# Side-chain substitutions in a nanobody modelled against a RelE/StbE family toxin

The site on this addiction module toxin, a RelE/StbE family protein from Methylococcaceae, posed a problem of mixed chemistry. Its helices, strands and loops placed basic, acidic and hydrophobic side chains close together, so a binder had to cover nonpolar surface while accommodating charges of both signs. All structures and binding outcomes described here were predicted by computation, and none came from an assay.

Target sequence: MTYRLKFLPSAKKEREKLDNSVKAQFKTKLEKCLENPHSPANKLRDFDSAYKIKLRLSGYRLVYEVDDQDIIVFVIAVGKRENNVV

Starting nanobody (VHH): QVQLQESGGGLVQAGGSLRLSCAVSGSTSNISSMDWYRQAPGKQRELVASLLSPRRTEYADSVKGRFTITRDNAKNTVYLQMNSLKPEDTAVYYCHADSDLSALDGNYEEYWGQGTQVTVSS

This is the structural model for those sequences.
Amino acid sequence: MTYRLKFLPSAKKEREKLDNSVKAQFKTKLEKCLENPHSPANKLRDFDSAYKIKLRLSGYRLVYEVDDQDIIVFVIAVGKRENNVV
Amino acid sequence: QVQLQESGGGLVQAGGSLRLSCAVSGSTSNISSMDWYRQAPGKQRELVASLLSPRRTEYADSVKGRFTITRDNAKNTVYLQMNSLKPEDTAVYYCHADSDLSALDGNYEEYWGQGTQVTVSS
Repeated sequence: MTYRLKFLPSAKKEREKLDNSVKAQFKTKLEKCLENPHSPANKLRDFDSAYKIKLRLSGYRLVYEVDDQDIIVFVIAVGKRENNVV
Repeated sequence: QVQLQESGGGLVQAGGSLRLSCAVSGSTSNISSMDWYRQAPGKQRELVASLLSPRRTEYADSVKGRFTITRDNAKNTVYLQMNSLKPEDTAVYYCHADSDLSALDGNYEEYWGQGTQVTVSS
């Protein structure tokens, strides 16, 4: 089952500021995520269905929420971990 | 080829209500979100409300609890119900749509209406 991907307006703006290399790395991880977005190891504590994707070498982090009713993954934040992206 | 046409703007006293309409026509199958923006004189255009899916809406903090975005699929029309209006809500309101070409690549087409003036007098 493949989820559709949507960015919240603020997250879309954050993504557009990224270098193309960082965008490509997130694309690869999001492609896998859309096939199985529920990853217990990446689940954010204290949130119902929020998860993170980290790019270890560059220090970037992406936060997404999963809507199982509409089968959508919503990207809610993108940025460097030092900037306290959720 | 998406066309957006706003209506319903006007002059209203503070505390009053207006409902804006955005008629949507053209090739609408790829629309990923429908939004309302506003622009006051001398300010940047700002997002007011987004309809991201049938169950997900987002609002600017300044309008939360007062404004509601909805869609009537049968009429291909998006609405912005504006209650408890304040003078600071005075702006041109724009309907906006993203047509999703590839979200993974950040590839969208944006469509804008021509805008409708809302003036809130004290």

Residues are numbered sequentially along each chain, not by an antibody scheme. All substitutions were in the nanobody, and each round was built on and compared with the reference, the highest-ranked design at that point.

In the starting model, the nanobody's CDR1 hydrogen-bonded to target Lys6. CDR2 covered target Leu8 and Phe74 and paired its arginines with target Glu65 and Asp70. CDR3 set Leu104 among target Leu5, Lys27, Leu30, Glu31 and Leu34, and its aspartates met target Lys12 and Lys27.

## Round 1: Pro54Lys

Pro54Lys in CDR2 left the ranking essentially unchanged. The proline had only grazed target Asp70, whereas the lysine rested against it and formed a salt bridge. The new pair may have added little because nanobody Arg55 already engaged that carboxylate. The starting design remained the reference.

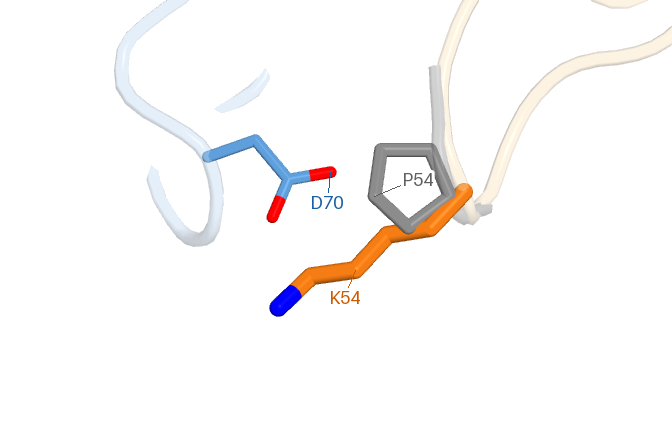
Pro54Lys beside target Asp70, with the old side chain in gray, the new one in orange and target residues in blue. These views use one predicted model apiece and draw its polar contacts as dashes; only those that persist from model to model count as bonds in the text.

## Round 2: Gly106His

Gly106His in CDR3 was predicted to impair binding and was not retained. The glycine had lightly touched target Arg15 and Glu16, while the histidine lay against target Asn20. Nanobody Ser53 and Leu104 gained contacts with target Asp70 and Phe7, respectively, but Ala103 and Leu104 both left target Leu5, and Leu104 lost its backbone hydrogen bond to target Arg15. Adding a side chain here probably shifted the loop.

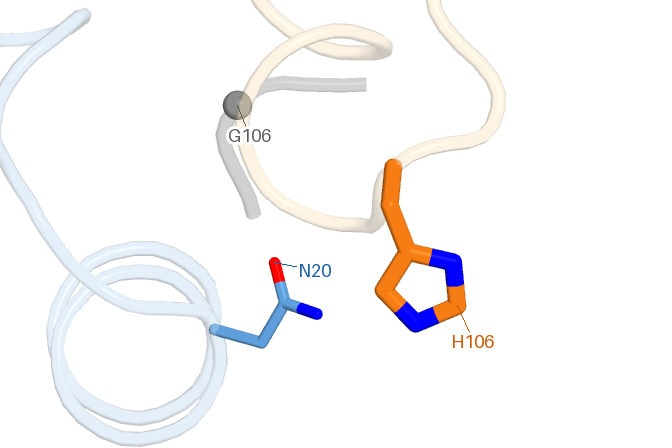
Gly106His near target Asn20, with the old binder overlaid on the new pose.

## Round 3: Ser32Val, Arg55Asn, Asp100Pro and Ala103Gly

The combination of Ser32Val, Arg55Asn, Asp100Pro and Ala103Gly ranked far lower and was discarded. The variant could not be placed reliably on the target. In the reference, Ser32 had bonded through its backbone to target Lys6, Arg55 had engaged target Gln69 and Asp70, and Ala103 and, faintly, Asp100 had touched target Leu5. With all three CDRs altered, no single cause could be identified.

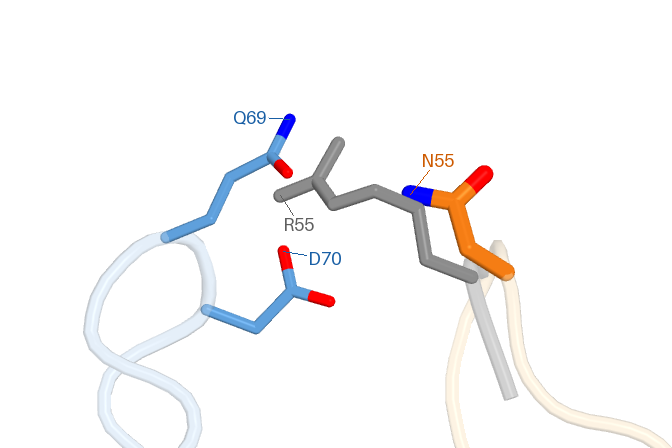
Arg55Asn with target Gln69 and Asp70.

## Round 4: Arg55Ser

On its own, Arg55Ser was predicted to diminish binding. The CDR2 arginine had lain along target Gln69, hydrogen-bonded to it and formed a salt bridge with target Asp70. Serine instead hydrogen-bonded to target Asp67 and Asp70. Nanobody Leu52 and Ser53 gained contacts, while Glu58 left target Leu8. A short, neutral side chain apparently could not replace a long cation at this acidic patch, and Arg55 was kept.

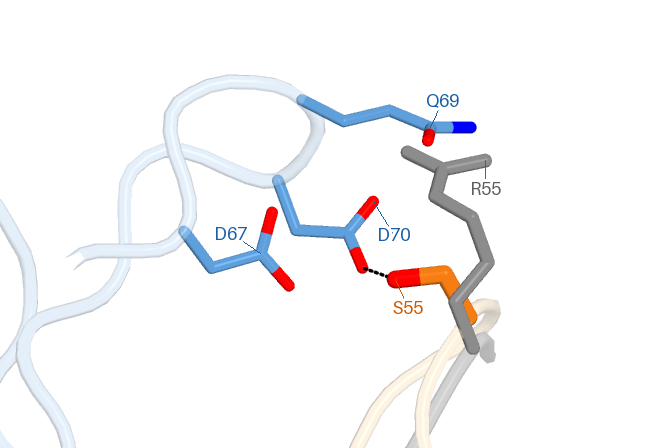
Arg55Ser with target Asp67, Gln69 and Asp70.

## Round 5: Leu52Phe, Arg56Trp, Asp98Asn and Asp105Val

Together, Leu52Phe, Arg56Trp, Asp98Asn and Asp105Val ranked far below the reference and gave no dependable model of the complex. The set removed the charges that Arg56, Asp98 and Asp105 had paired with target Glu65, Lys12 and Lys27, respectively. It also put aromatic rings where CDR2 had met target Leu8 and Phe74. Lost charge pairing and crowding were both plausible causes, and the set was dropped.

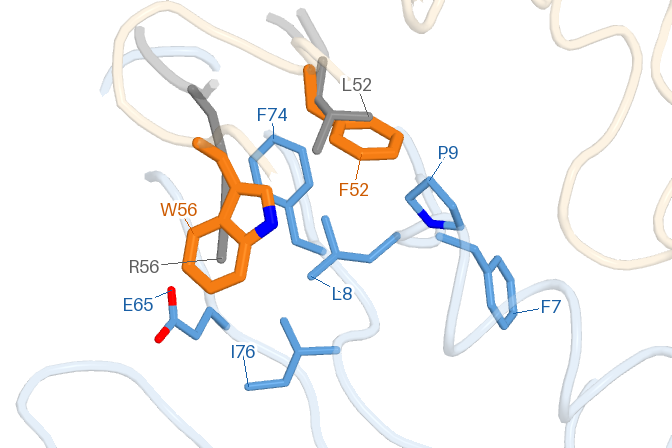
Leu52Phe and Arg56Trp with target Phe7, Leu8, Pro9, Glu65, Phe74 and Ile76.

## Round 6: Met34Leu

Met34Leu in CDR1 was predicted to improve binding, and the variant became the reference. Neither side chain made lasting contact with the target, so the contacts did not explain the gain. This position usually faces the core of a nanobody, where the less flexible leucine may have supported the loop better.

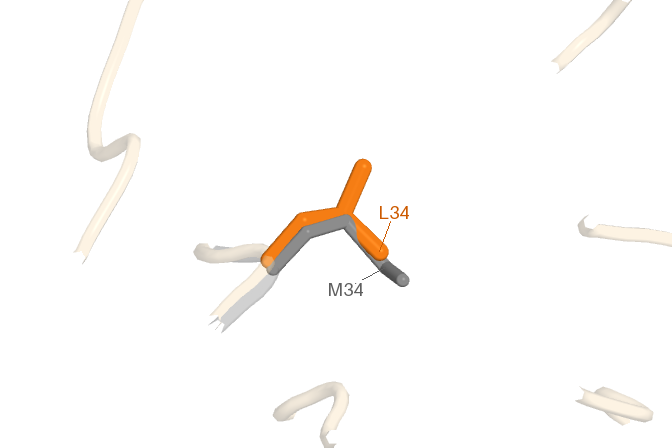
Met34Leu, with no target residue close enough to be drawn.

## Round 7: Asn30Gly, Asp98Pro, Ser99Asp and Leu101Asp

Asn30Gly in CDR1, with Asp98Pro, Ser99Asp and Leu101Asp in CDR3, was predicted to impair binding severely. Position 30 lost its faint contact with target Arg4, the salt bridge from position 98 to target Lys12 disappeared, and neither new aspartate found a partner on the target. Nanobody Ser32 gained a hydrogen bond to target Lys6, but Ala103 left target Leu5. The proline and added charges may have reshaped CDR3, though their effects were not separable. None was carried forward.

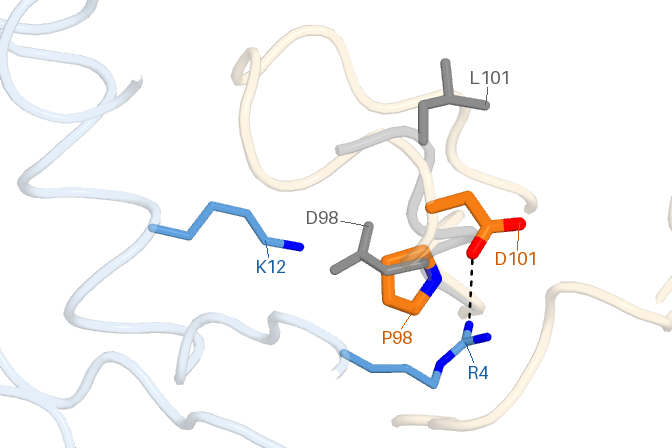
Leu101Asp and Asp98Pro with target Arg4 and Lys12, the old binder overlaid on the new pose.

## Round 8: Asp100Glu

Asp100Glu in CDR3 ranked higher and was adopted into the reference. The aspartate had by then formed a salt bridge with target Arg4, and the glutamate preserved it. With no new contact to account for the gain, one possibility was that the extra methylene let the carboxylate reach the arginine with less strain.

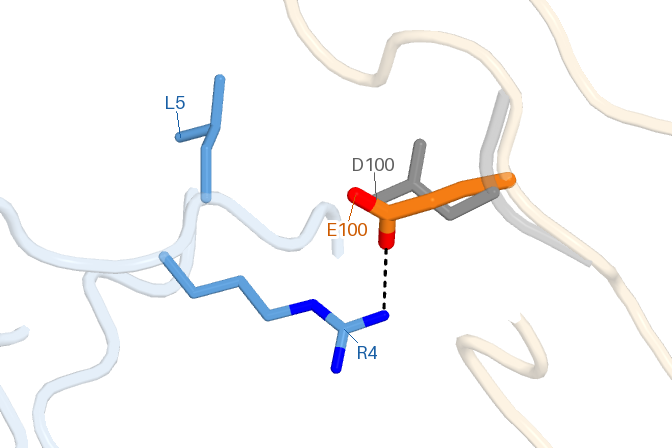
Asp100Glu with target Arg4 and Leu5.

## Round 9: Pro54Lys

Pro54Lys, applied to the updated reference, again ranked about level with it. This time the lysine, like the proline, only brushed target Asp70, while nanobody Arg55 gained a salt bridge with target Asp67. The lysine's earlier ion pair was therefore not a consistent feature, and the proline stayed.

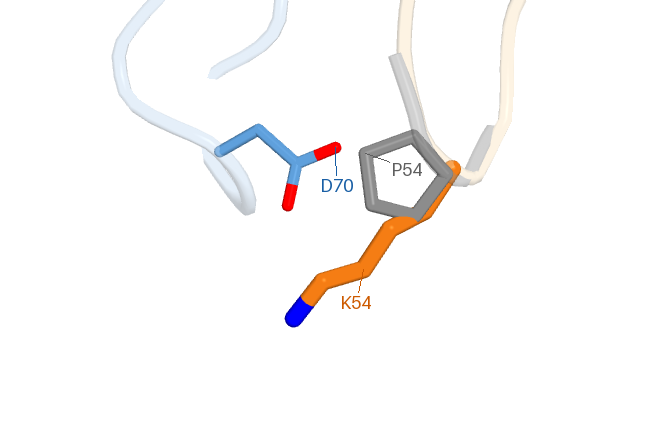
Pro54Lys with target Asp70.

## Round 10: Leu104Trp

Leu104Trp in CDR3 was predicted to diminish binding sharply and was rejected. The tryptophan kept target Lys27 and Leu30, reached target Phe7, Arg15, Leu18, Lys23, Phe26 and Leu62, and hydrogen-bonded to the Lys23 backbone. However, it gave up the leucine's contacts with target Leu5, Glu31 and Leu34, and positions 104 and 105 both lost their backbone hydrogen bonds to target Arg15. The indole was probably too large for the leucine's niche and moved the loop, so a broader footprint did not mean a better fit.

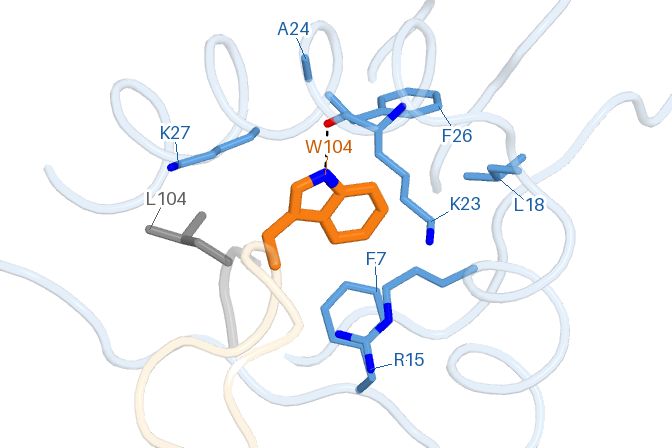
Leu104Trp with target Phe7, Arg15, Leu18, Lys23, Ala24, Phe26 and Lys27.

## Round 11: Ser102Asn

Ser102Asn made no appreciable difference to predicted binding, and the reference stood. Neither residue engaged the target persistently, consistent with a CDR3 position where one small polar side chain could stand in for another.

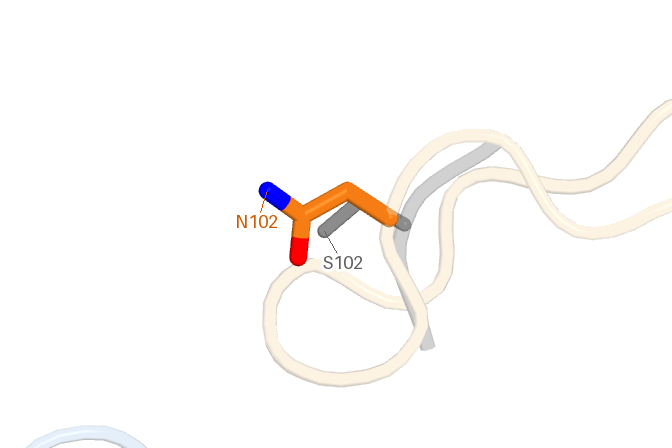
Ser102Asn, with no target residue near enough to be shown.

## Round 12: Arg55Lys

With Arg55Lys, the design ranked about the same, so the arginine was retained. The lysine preserved the contact and hydrogen bond with target Gln69 and formed its salt bridge with target Asp67 instead of Asp70. Nanobody Leu52 lost contact with target Leu8. Set beside Arg55Ser, this suggested that length and positive charge mattered more than which aspartate was engaged.

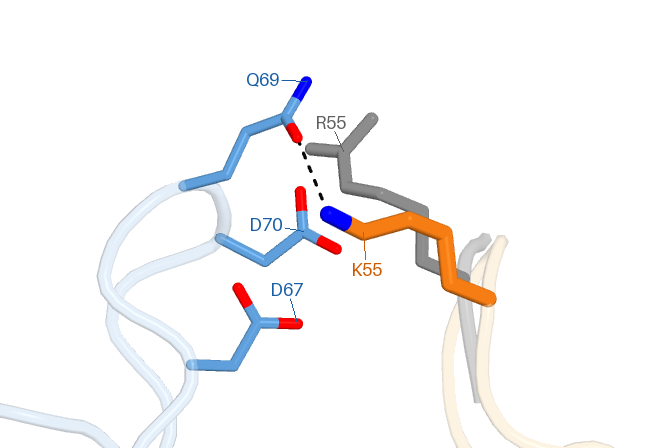
Arg55Lys with target Asp67, Gln69 and Asp70.

## Round 13: Ile31Val, Ser32Gln, Ser53Lys and Asp98Ser

A variant carrying Ile31Val, Ser32Gln, Ser53Lys and Asp98Ser ranked lower and was set aside. Position 31 lost its slight contact with target Arg4, and positions 32 and 52 lost their backbone hydrogen bonds to target Lys6. Position 53 bonded to that lysine through its backbone but gave up its hydrogen bond to target Asp70. At target Lys12, the salt bridge from position 98 became a hydrogen bond, while nanobody Glu110 supplied a new ion pair. The disturbed bonding around target Lys6 may have outweighed the gains, but no substitution was isolated.

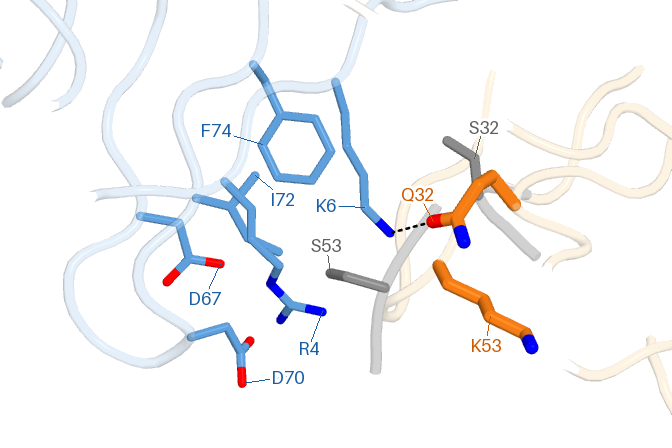
Ser53Lys and Ser32Gln with target Arg4, Lys6, Asp67, Asp70, Ile72 and Phe74.

## Round 14: Glu100Ile

Glu100Ile was predicted to impair binding greatly. The salt bridge with target Arg4 vanished, and the isoleucine only skimmed target Leu5 and Lys6. Both acids had paired with the arginine, so this CDR3 position appeared to need a carboxylate, which a branched hydrocarbon could not replace. Glu100 was kept.

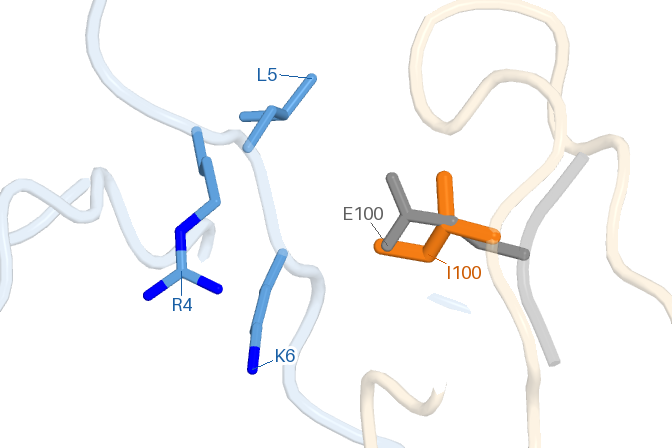
Glu100Ile with target Arg4, Leu5 and Lys6.

## Round 15: Ser29Phe, Ser32Asp, Asp98Thr and Ser99Gln

Ser29Phe, Ser32Asp, Asp98Thr and Ser99Gln were jointly predicted to boost binding, and all four entered the reference. Asp32 kept the backbone hydrogen bond to target Lys6 and added a salt bridge with target Lys12, which position 98 now only grazed. The acidic partner of that lysine had thus moved from CDR3 to CDR1. Phe29 and Gln99, like the serines before them, made no sustained target contact.

Nanobody Asn30 gained a backbone hydrogen bond to target Arg4 and Arg55 settled against target Asp70, while Leu104 lost contact with target Leu34. Firmer anchoring of CDR1 was a plausible explanation, although the gain belonged to the set as a whole.

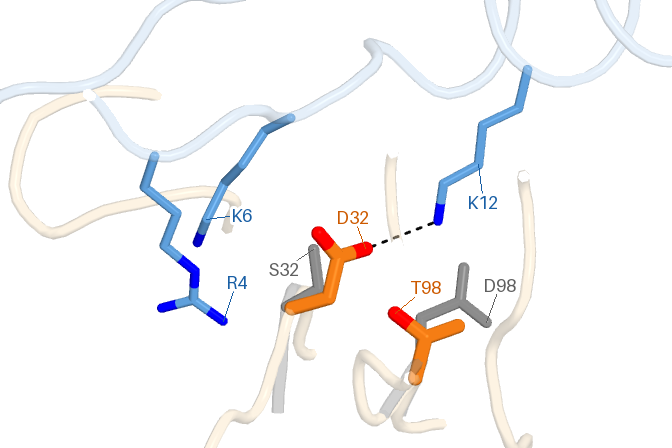
Ser32Asp and Asp98Thr with target Arg4, Lys6 and Lys12.

## Round 16: Asp32Asn, Ser53Thr, Leu104Phe and Asp105Gln

Combining Asp32Asn, Ser53Thr, Leu104Phe and Asp105Gln gave a much lower-ranking design, which was not kept. The amides at positions 32 and 105 preserved backbone hydrogen bonds but lost the salt bridges with target Lys12 and Lys27. Thr53 traded a hydrogen bond to target Asp70 for contact with target Lys6 and Phe74, and Phe104 kept the leucine's contacts while adding target Leu34. Nanobody Asn30 and Ile31 lost their backbone bonds to target Arg4. Despite some new contacts elsewhere, the lost ion pairs and shifted CDR1 were likely contributors.

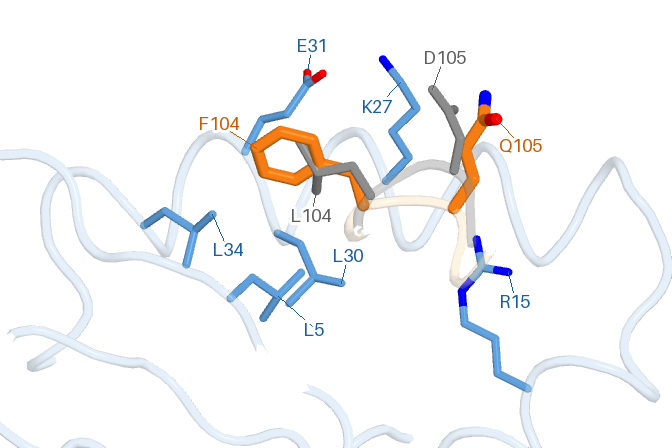
Leu104Phe and Asp105Gln with target Leu5, Arg15, Lys27, Leu30, Glu31 and Leu34.

## Round 17: Asn30Gln, Asp32Val, Leu52Val and Pro54Asn

Predicted binding was greatly diminished by Asn30Gln, Asp32Val, Leu52Val and Pro54Asn together, and the reference was unchanged. Val32 touched target Lys6 but lost the backbone bond to it and the salt bridge with target Lys12. Val52 still covered target Leu8 and Phe74 but also lost its backbone bond to Lys6. Positions 30 and 31 released target Arg4, and Asn54 made no lasting contact. Scattered gains in CDR2 apparently could not offset the loss of hydrogen bonding along this target strand.

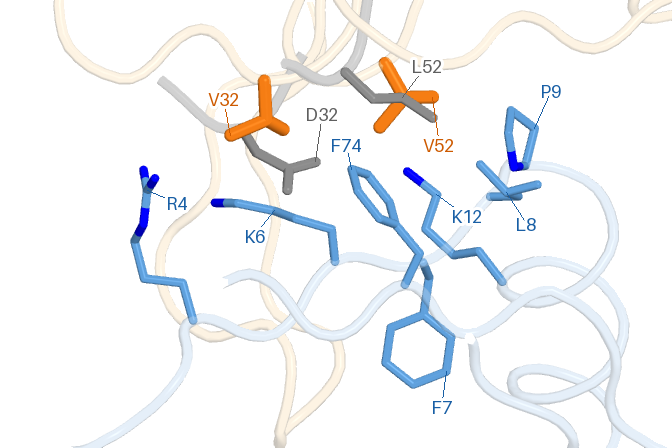
Leu52Val and Asp32Val with target Arg4, Lys6, Phe7, Leu8, Pro9, Lys12 and Phe74.

## Round 18: Ser50Asp, Arg55Ser, Leu104Pro and Gly106Ser

The set Ser50Asp, Arg55Ser, Leu104Pro and Gly106Ser ranked far lower, yielded no trustworthy binding geometry and was discarded. Arg55Ser had already ranked lower alone. In addition, proline replaced the leucine lodged between target Leu5 and Leu30, a charge was introduced near target Pro9, and the glycine beside target Arg15 acquired a side chain. Any of these could have contributed.

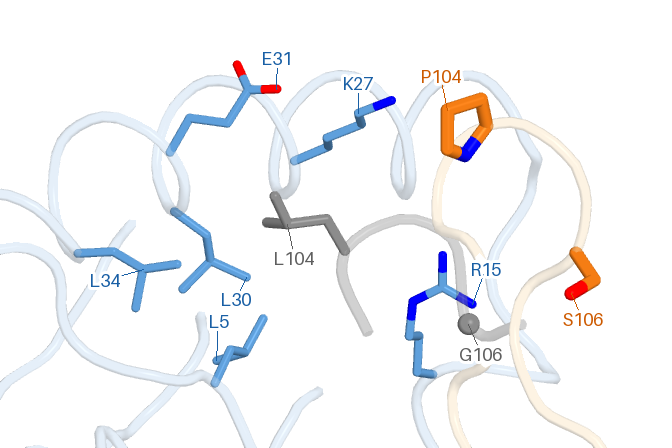
Leu104Pro and Gly106Ser with target Leu5, Arg15, Lys27, Leu30, Glu31 and Leu34, the variant overlaid on the earlier design's pose.

## Round 19: Asp32Glu

Asp32Glu in CDR1 was predicted to impair binding, and the aspartate was retained. The glutamate kept both the backbone hydrogen bond to target Lys6 and the salt bridge with target Lys12, and also lay against Lys6. The contacts therefore did not explain the decline, though a longer, more flexible acid may have fitted less well where aspartate already reached.

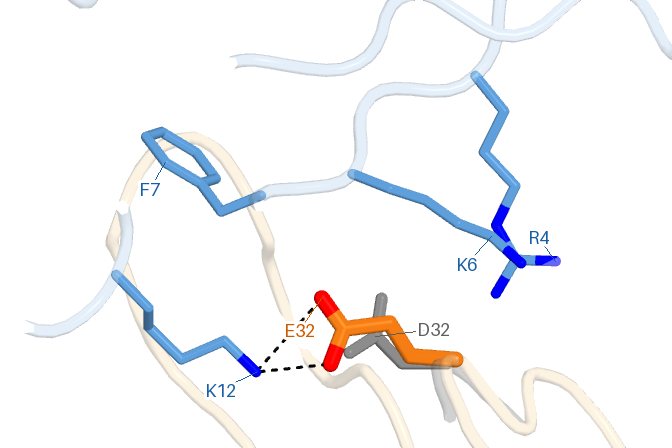
Asp32Glu with target Arg4, Lys6, Phe7 and Lys12.

## The final design

The best design was the reference established in round 15, which carried Ser29Phe, Ser32Asp, Met34Leu, Asp98Thr, Ser99Gln and Asp100Glu. It ranked far higher than the starting nanobody, and its interface was predicted with confidence.

Final sequence: QVQLQESGGGLVQAGGSLRLSCAVSGSTFNIDSLDWYRQAPGKQRELVASLLSPRRTEYADSVKGRFTITRDNAKNTVYLQMNSLKPEDTAVYYCHATQELSALDGNYEEYWGQGTQVTVSS

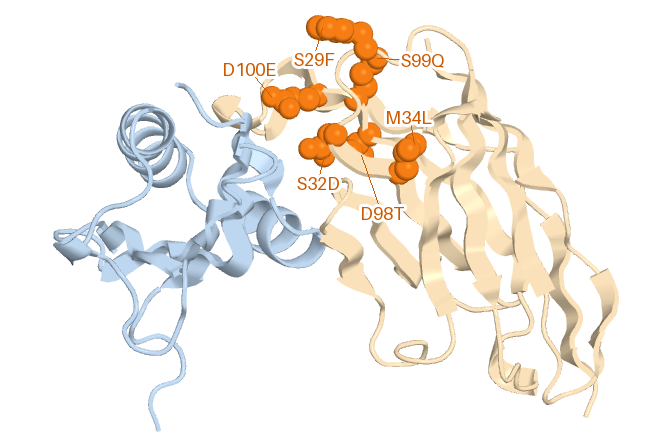
The final complex, with the target in pale blue, the binder in pale orange and side chains that differ from the start as orange spheres.

## What the predictions favored at this site

The predictions favored acids facing the target's basic residues: nanobody Glu100 at Arg4, Asp32 at Lys12 and Asp105 at Lys27. Length mattered, since glutamate ranked above aspartate at position 100 and below it at position 32. At the acidic patch around target Asp67 and Asp70, they favored a long cation, arginine or lysine, at position 55. Nanobody Arg56 paired with target Glu65, although neither it nor Asp105 was varied alone.

Backbone hydrogen bonds tied nanobody positions 30 and 31 to target Arg4, 32 and 52 to target Lys6, and 104 and 105 to target Arg15. Nonpolar contact came largely from nanobody Leu52 over target Leu8 and Phe74, Leu47 against target Pro9, and Ala103 and Leu104 at target Leu5, with Leu104 also reaching target Leu30. Away from the interface, leucine was preferred to methionine at nanobody position 34.

The predictions argued against tryptophan at position 104, histidine in place of Gly106, a hydrophobic residue at 100 and a short, neutral one at 55. Added contacts alone were a poor guide, and the favored designs preserved both the charge pairing and the backbone hydrogen bonds.